Reading substitutions in a minibinder designed against alkyl hydroperoxide reductase

The target is an alkyl hydroperoxide reductase from Balneolaceae, or possibly one domain of it. Its site spans helices and loops, with exposed aromatic side chains at one end and a mostly polar, partly charged stretch at the other. The binder is a helical protein of 81 residues. All structures here are computed, and every change in binding is a prediction rather than a measurement.

Target sequence: MKTFLVFVLILMFGITTPGDKILVNATADQIVEKIAEFKNEKPVLVNFWATWCAPCIEEFPFLMKLNKEYEGQFKLIFVSGDFEEAREDAVAFLKKQGVDFETYFKVGKDNDFITTISNEWTGALPFTIVYNKKGEVSAAWEGKAEFETFESELLNVINED

Starting binder sequence: FEYLRREAERLKREYRARIAQSSPEELPALFIEFVYELEDYRREYFRALRAGNPEELRELDELDDEIDELLRQLYRRAFAQ

Folding the sequences together gives this model.
Amino acid sequence: MKTFLVFVLILMFGITTPGDKILVNATADQIVEKIAEFKNEKPVLVNFWATWCAPCIEEFPFLMKLNKEYEGQFKLIFVSGDFEEAREDAVAFLKKQGVDFETYFKVGKDNDFITTISNEWTGALPFTIVYNKKGEVSAAWEGKAEFETFESELLNVINED
Amino acid sequence: FEYLRREAERLKREYRARIAQSSPEELPALFIEFVYELEDYRREYFRALRAGNPEELRELDELDDEIDELLRQLYRRAFAQ
Repeated sequence: MKTFLVFVLILMFGITTPGDKILVNATADQIVEKIAEFKNEKPVLVNFWATWCAPCIEEFPFLMKLNKEYEGQFKLIFVSGDFEEAREDAVAFLKKQGVDFETYFKVGKDNDFITTISNEWTGALPFTIVYNKKGEVSAAWEGKAEFETFESELLNVINED
Repeated sequence: FEYLRREAERLKREYRARIAQSSPEELPALFIEFVYELEDYRREYFRALRAGNPEELRELDELDDEIDELLRQLYRRAFAQ
């Protein structure tokens, strides 16, 4: 095995640490655009949470289990509604949960953000929206859910022909 | 809609006073309480907005901004480093 290959692998690990891009600022319009990227490809589950939201924290492992069990069959999107002062705490929590993909940090006025995202949302956390493969809302709800609820709603949109 | 204005004014005045009077130990619980009252207020706000009376709700924007800033200040005192 060539010494050059080992050296390159070490540098690649140092350059591509997952935590550097884990929490990216996004407006409501940017979230809508991100969801639309998966239209005609796969279902999307979007979860809105915050570090201070105990029921959000309690359900978070269920979403991570769902993402692992249905890997490649849907896109999981997390959006933090935390204040800027909590950004580092949100990053720390995401890392502890094993999140190794890009997630989003809400920017913009709350009322405008809420109404752009959904006409059914009052701003209560947690909030979950499930989009089918056509980019249409299949389900949306406020409040903590159990794994079985997340799985049932996801299977509805995965199994659509 | 006079109810929504009155509630926004009450939330601002009440929580401004309670933050000033609370010990540091009480602030995390006060923050959660404020968030829940804001959720109740927003539920009525969006119900009214969806009922087609947006003109009156625009005058609440400045109060909403003040309430959001107050909640942010409370967060810093309750949880920030």

The binder meets the site with its second and third helices. At the aromatic end, binder F31, V35, L71 and Y75 cover target W52 and F83, while binder R72 and R76 form salt bridges with target E85. At the polar end, binder R42 pairs with target D110, F46 lies against target N111, I114, T115 and T122, and R50 hydrogen-bonds to the backbone of target N119 and W121. Each variant is compared with the parent sequence, meaning the best design so far, which changes only when a variant improves on it.

What happens with R42->T, in the binder's second helix?

Result: the substitution is predicted to diminish binding. Arginine forms a salt bridge with target D110 and a hydrogen bond to target N111, whereas threonine only grazes target T122. The binder shifts on the target, and its R43 loses a salt bridge with target E142. A short, neutral side chain seems a poor match for this spot near an acidic residue.

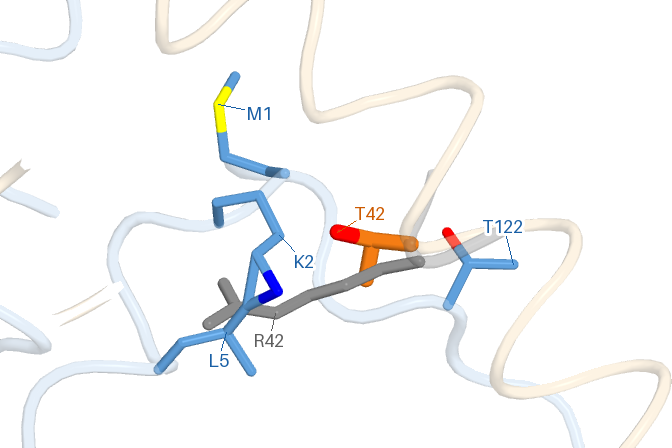
R42->T with the old binder laid onto the new pose, showing the old side chain in gray, the new one in orange, and target M1, K2, L5 and T122 in blue. The close-ups each come from a single predicted structure, whose polar contacts are dashed; the description keeps to bonds found in a majority of the models.

How does Y45->H, one turn along the same helix, fare?

Result: computed binding goes up. Tyrosine hardly reaches target N111, but histidine rests against it and forms a hydrogen bond. Binder L49 also settles onto N111, and binder D61 gains a salt bridge with target K109. The smaller ring, able to donate or accept a hydrogen bond, probably fits the asparagine amide better. This variant becomes the parent sequence.

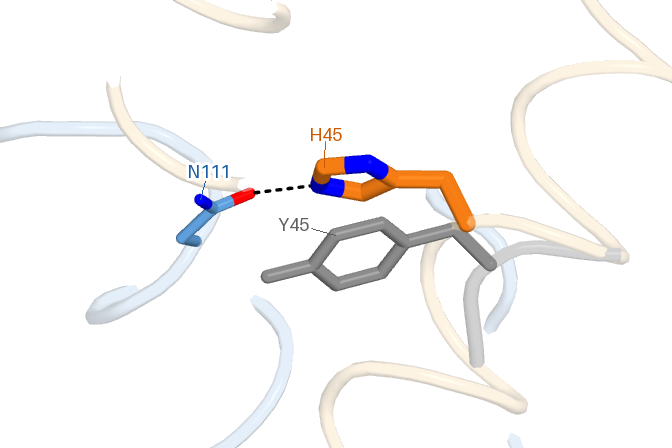
Y45->H beside target N111.

What does L49->N do, another turn along?

Result: it is expected to hurt a great deal. Leucine lies against target N111 and T115, while asparagine keeps no steady contact. Binder H45 and R50 also lose part of their hold. Polar residues have carbon surfaces too, and leucine likely covers these in a way that an amide cannot.

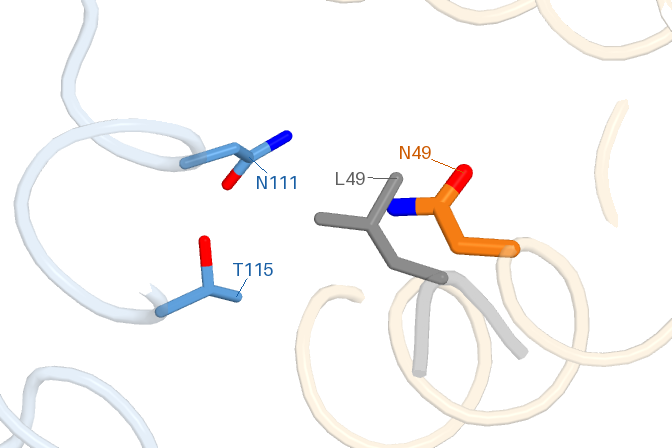
L49->N with target N111 and T115.

Does Y36->K, earlier in the second helix, make a difference?

Result: computed binding is essentially unchanged. Tyrosine only brushes target P55, and lysine makes no lasting contact, so this position appears peripheral. The parent sequence keeps Y36.

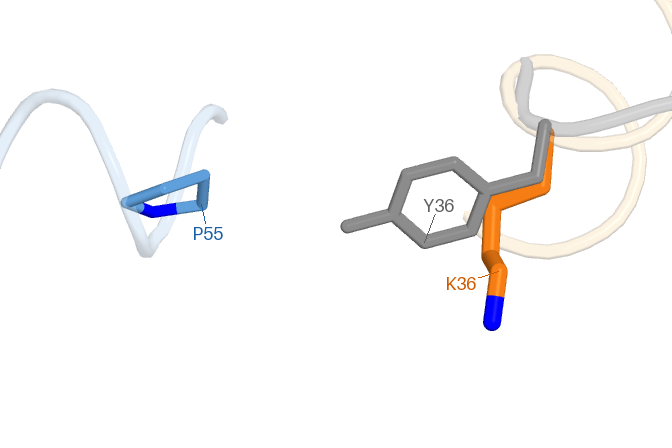
Y36->K near target P55.

What about F46->R, between the binder's H45 and L49?

Result: the calculation disfavors it. The phenyl ring nestles among target N111, I114, T115 and T122. Arginine trades that packing for a hydrogen bond to the backbone of target W121, and binder H45 and L49 come away from N111. The new bond apparently cannot replace a broad nonpolar contact.

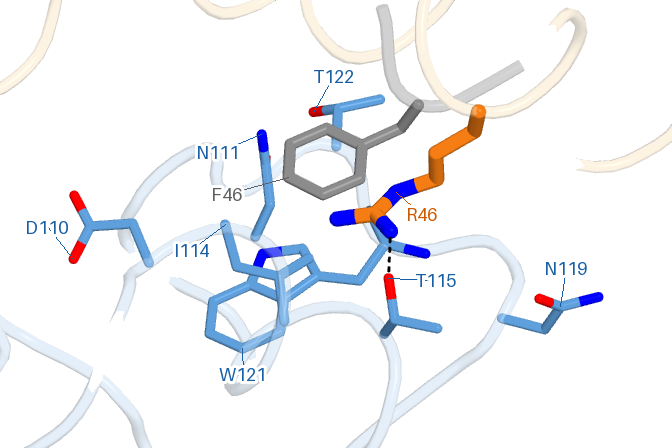
F46->R among target D110, N111, I114, T115, N119, W121 and T122.

How does the third helix respond to D61->W?

Result: binding is predicted to diminish sharply. Aspartate forms a salt bridge with target K109 and a hydrogen bond to target N111. Tryptophan simply leans on N111, and binder H45 and L49 lose their contacts with it. The bulky ring may crowd out the side chains that otherwise share this asparagine.

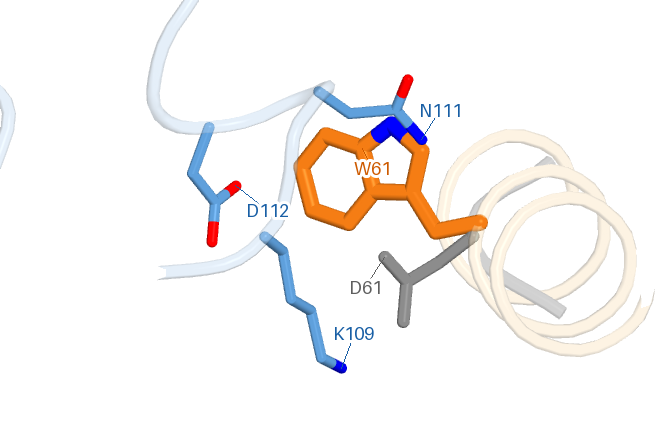
D61->W with target K109, N111 and D112.

What follows from R43->K/D68->E, one substitution in each interface helix?

Result: the pair is predicted to boost binding. Both preserve charge. K43 rests on target T122 as arginine does, and E68, like aspartate, sits near the similarly charged target D110. Binder R42 gains packing against D110, but some packing is lost elsewhere. The contacts do not explain the gain, and neither substitution can be credited alone. Both enter the parent sequence.

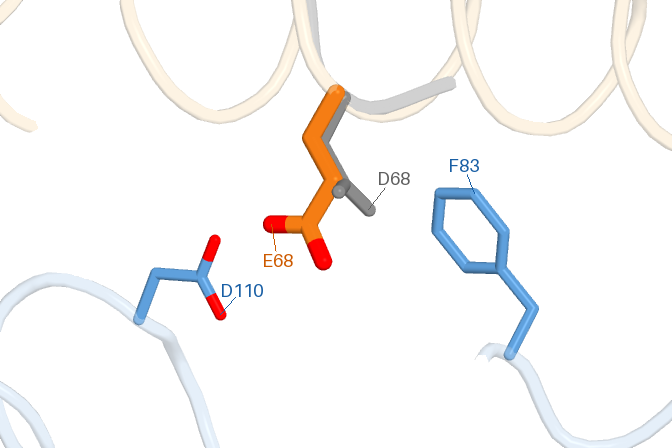
D68->E with target F83 and D110.

What is the effect of R72->I, in the third helix?

Result: computed binding goes down steeply. Both side chains touch target F83, but only arginine forms a salt bridge with target E85. Isoleucine is shorter, branched and uncharged, which may suit the border between an aromatic ring and an acid less well.

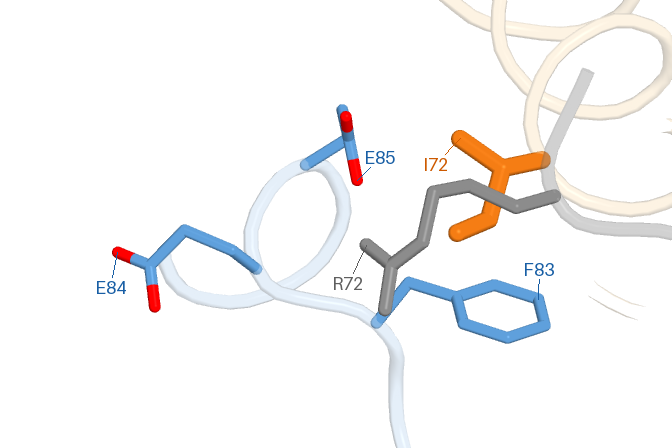
R72->I with target F83, E84 and E85.

How does D64->S/E68->Y, on neighboring turns of that helix, turn out?

Result: together they are expected to hurt. Both remove a negative charge near target D110. Serine hydrogen-bonds to target N111 and tyrosine lies on D110, but binder R42 loses its salt bridge with D110 and binder H45 its hydrogen bond to N111. This variant alone cannot tell us which substitution is responsible.

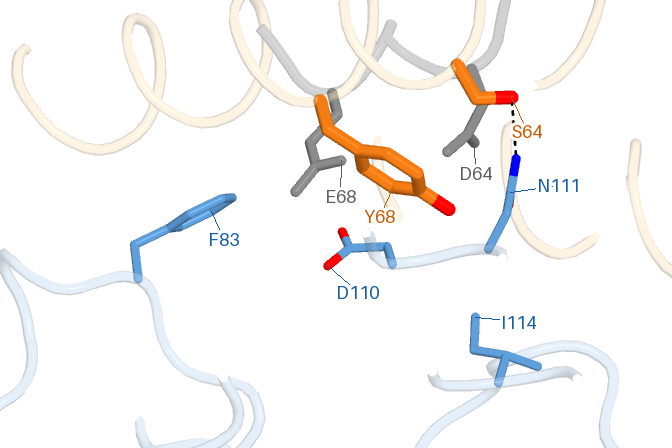
D64->S/E68->Y with target F83, D110, N111 and I114.

And R42->K, back in the second helix?

Result: the calculation shows no real preference, so arginine stays. Lysine only skims target D110 and T122, without arginine's salt bridge. Set beside the threonine variant, this suggests that a long, positive side chain matters more than that particular bridge.

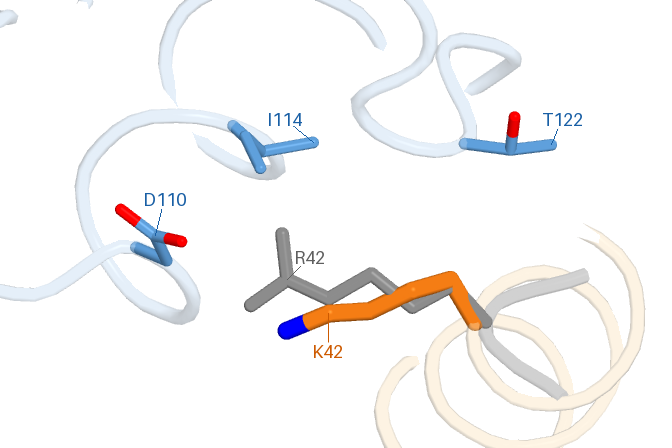
R42->K with target D110, I114 and T122.

What comes of L49->E/E68->Y?

Result: the combination is strongly disfavored by the calculation. Glutamate gives up leucine's packing on target N111 and scarcely reaches target T115. Tyrosine contacts target D110 and hydrogen-bonds to N111, while binder R42 loses D110 and binder F46 loses N111. The outcome fits a preference for leucine at 49, though either substitution could contribute.

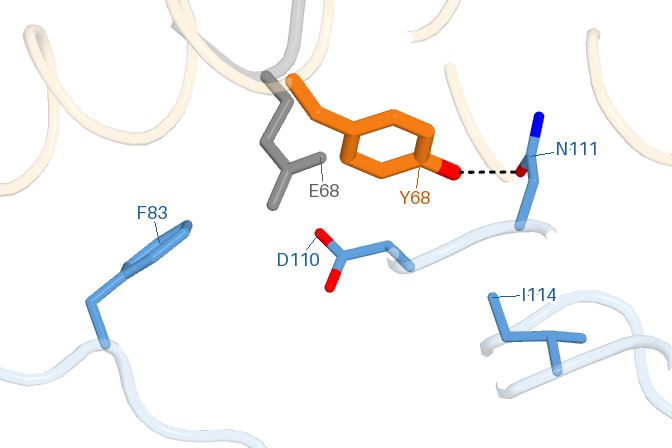
E68->Y with target F83, D110, N111 and I114.

What does Y75->W do, late in the third helix?

Result: it is predicted to diminish binding. Tryptophan touches the same target residues as tyrosine, namely F83, E85 and A86, although binder R76 stops packing on E85 and binder R42 on target D110. These small changes offer no clear explanation; the larger ring may simply fit less well.

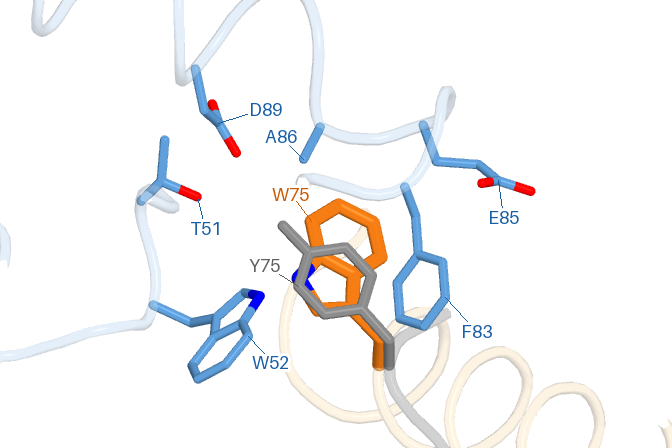
Y75->W with target T51, W52, F83, E85, A86 and D89.

How does D64->S fare by itself?

Result: it is expected to help. Aspartate rests on target N111 with its charge close to that of target D110. Serine hydrogen-bonds to N111 and probably relieves the repulsion. Binder L49 gains contact with target T115 and binder Y75 with target W52, although binder D61 loses its bridge to target K109. The comparison also points to E68->Y as the burden in D64->S/E68->Y. S64 joins the parent sequence.

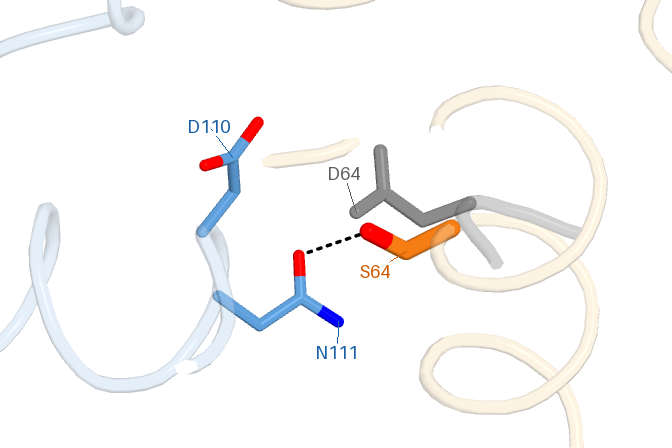
D64->S with target D110 and N111.

With S64 in place, what does R42->K/E68->Y do?

Result: computed binding goes down. Lysine leaves target D110 for the backbone of target T122. Tyrosine still touches D110 but lacks the hydrogen bond that glutamate makes to its backbone, and binder H45 and F46 lose contacts with target N111. Since R42->K alone was neutral in the previous parent sequence, tyrosine is the likelier cause.

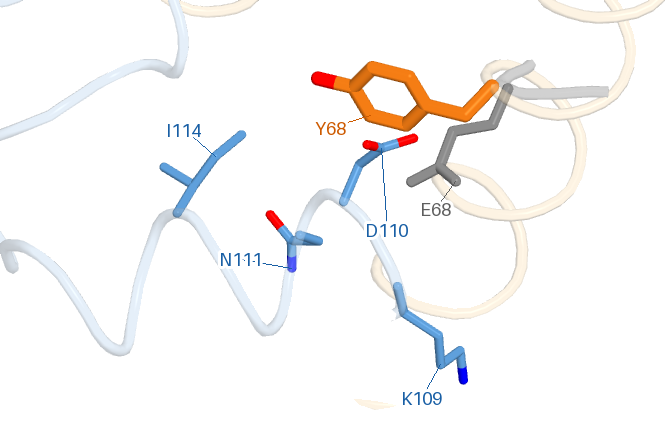
E68->Y with target K109, D110, N111 and I114.

What does R72->I do in this parent sequence?

Result: it is again expected to hurt badly. Both side chains contact target F83, while farther away binder F46 and L49 lose packing on target T115. Here arginine has no salt bridge with target E85 to lose, so that bridge cannot be the whole explanation. Its reach, its charge or its greater tendency to form helix may matter.

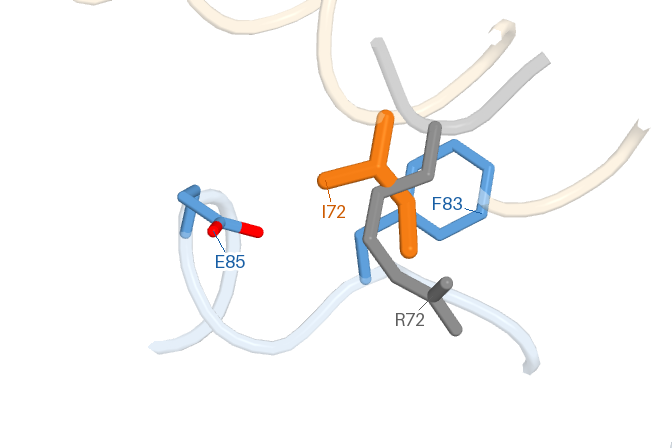
R72->I with target F83 and E85.

What happens with Y75->Q?

Result: the calculation heavily disfavors it. Tyrosine spans target W52, F83, E85 and A86. With glutamine, no reliable placement of the binder emerges, so its contacts cannot be described. A flexible amide presumably cannot supply the flat surface of the ring.

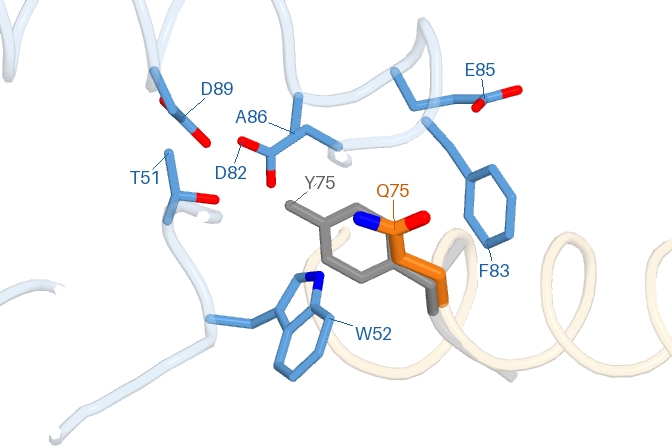
Y75->Q with target T51, W52, D82, F83, E85, A86 and D89.

The best design overall carries R43->K/Y45->H/D64->S/D68->E. It is predicted to bind far better than the starting design, and its interface is modelled with confidence.

Final binder sequence: FEYLRREAERLKREYRARIAQSSPEELPALFIEFVYELEDYRKEHFRALRAGNPEELRELDELSDEIEELLRQLYRRAFAQ

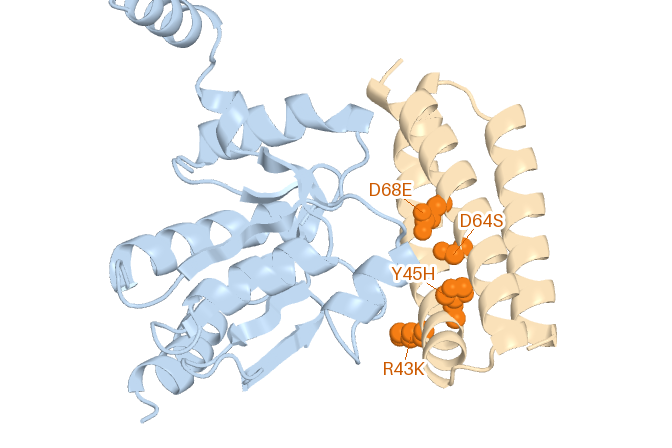
The whole final complex, with the target in pale blue, the binder in pale orange, and side chains that differ from the start as orange spheres.

At the aromatic end, the predictions favor covering target W52 and F83, with tyrosine at binder position 75 rather than tryptophan or glutamine, and arginine at 72 rather than isoleucine. Binder F31, V35 and L71 complete that cover and R76 pairs with target E85, though these were never varied. Position 36 appears to matter little.

At the polar end, the predictions favor surrounding target N111 with compact hydrogen-bonding side chains, H45, D61 and S64, alongside nonpolar packing from F46 and L49 that extends to target T115. Binder R50, also never varied, grips the target backbone at S118, N119 and W121. Near target D110, they favor a long, positive side chain at 42, and E68 as introduced together with K43. They argue against polar replacements at 46 or 49, threonine at 42, aspartate at 64, and bulky rings at 61 or 68.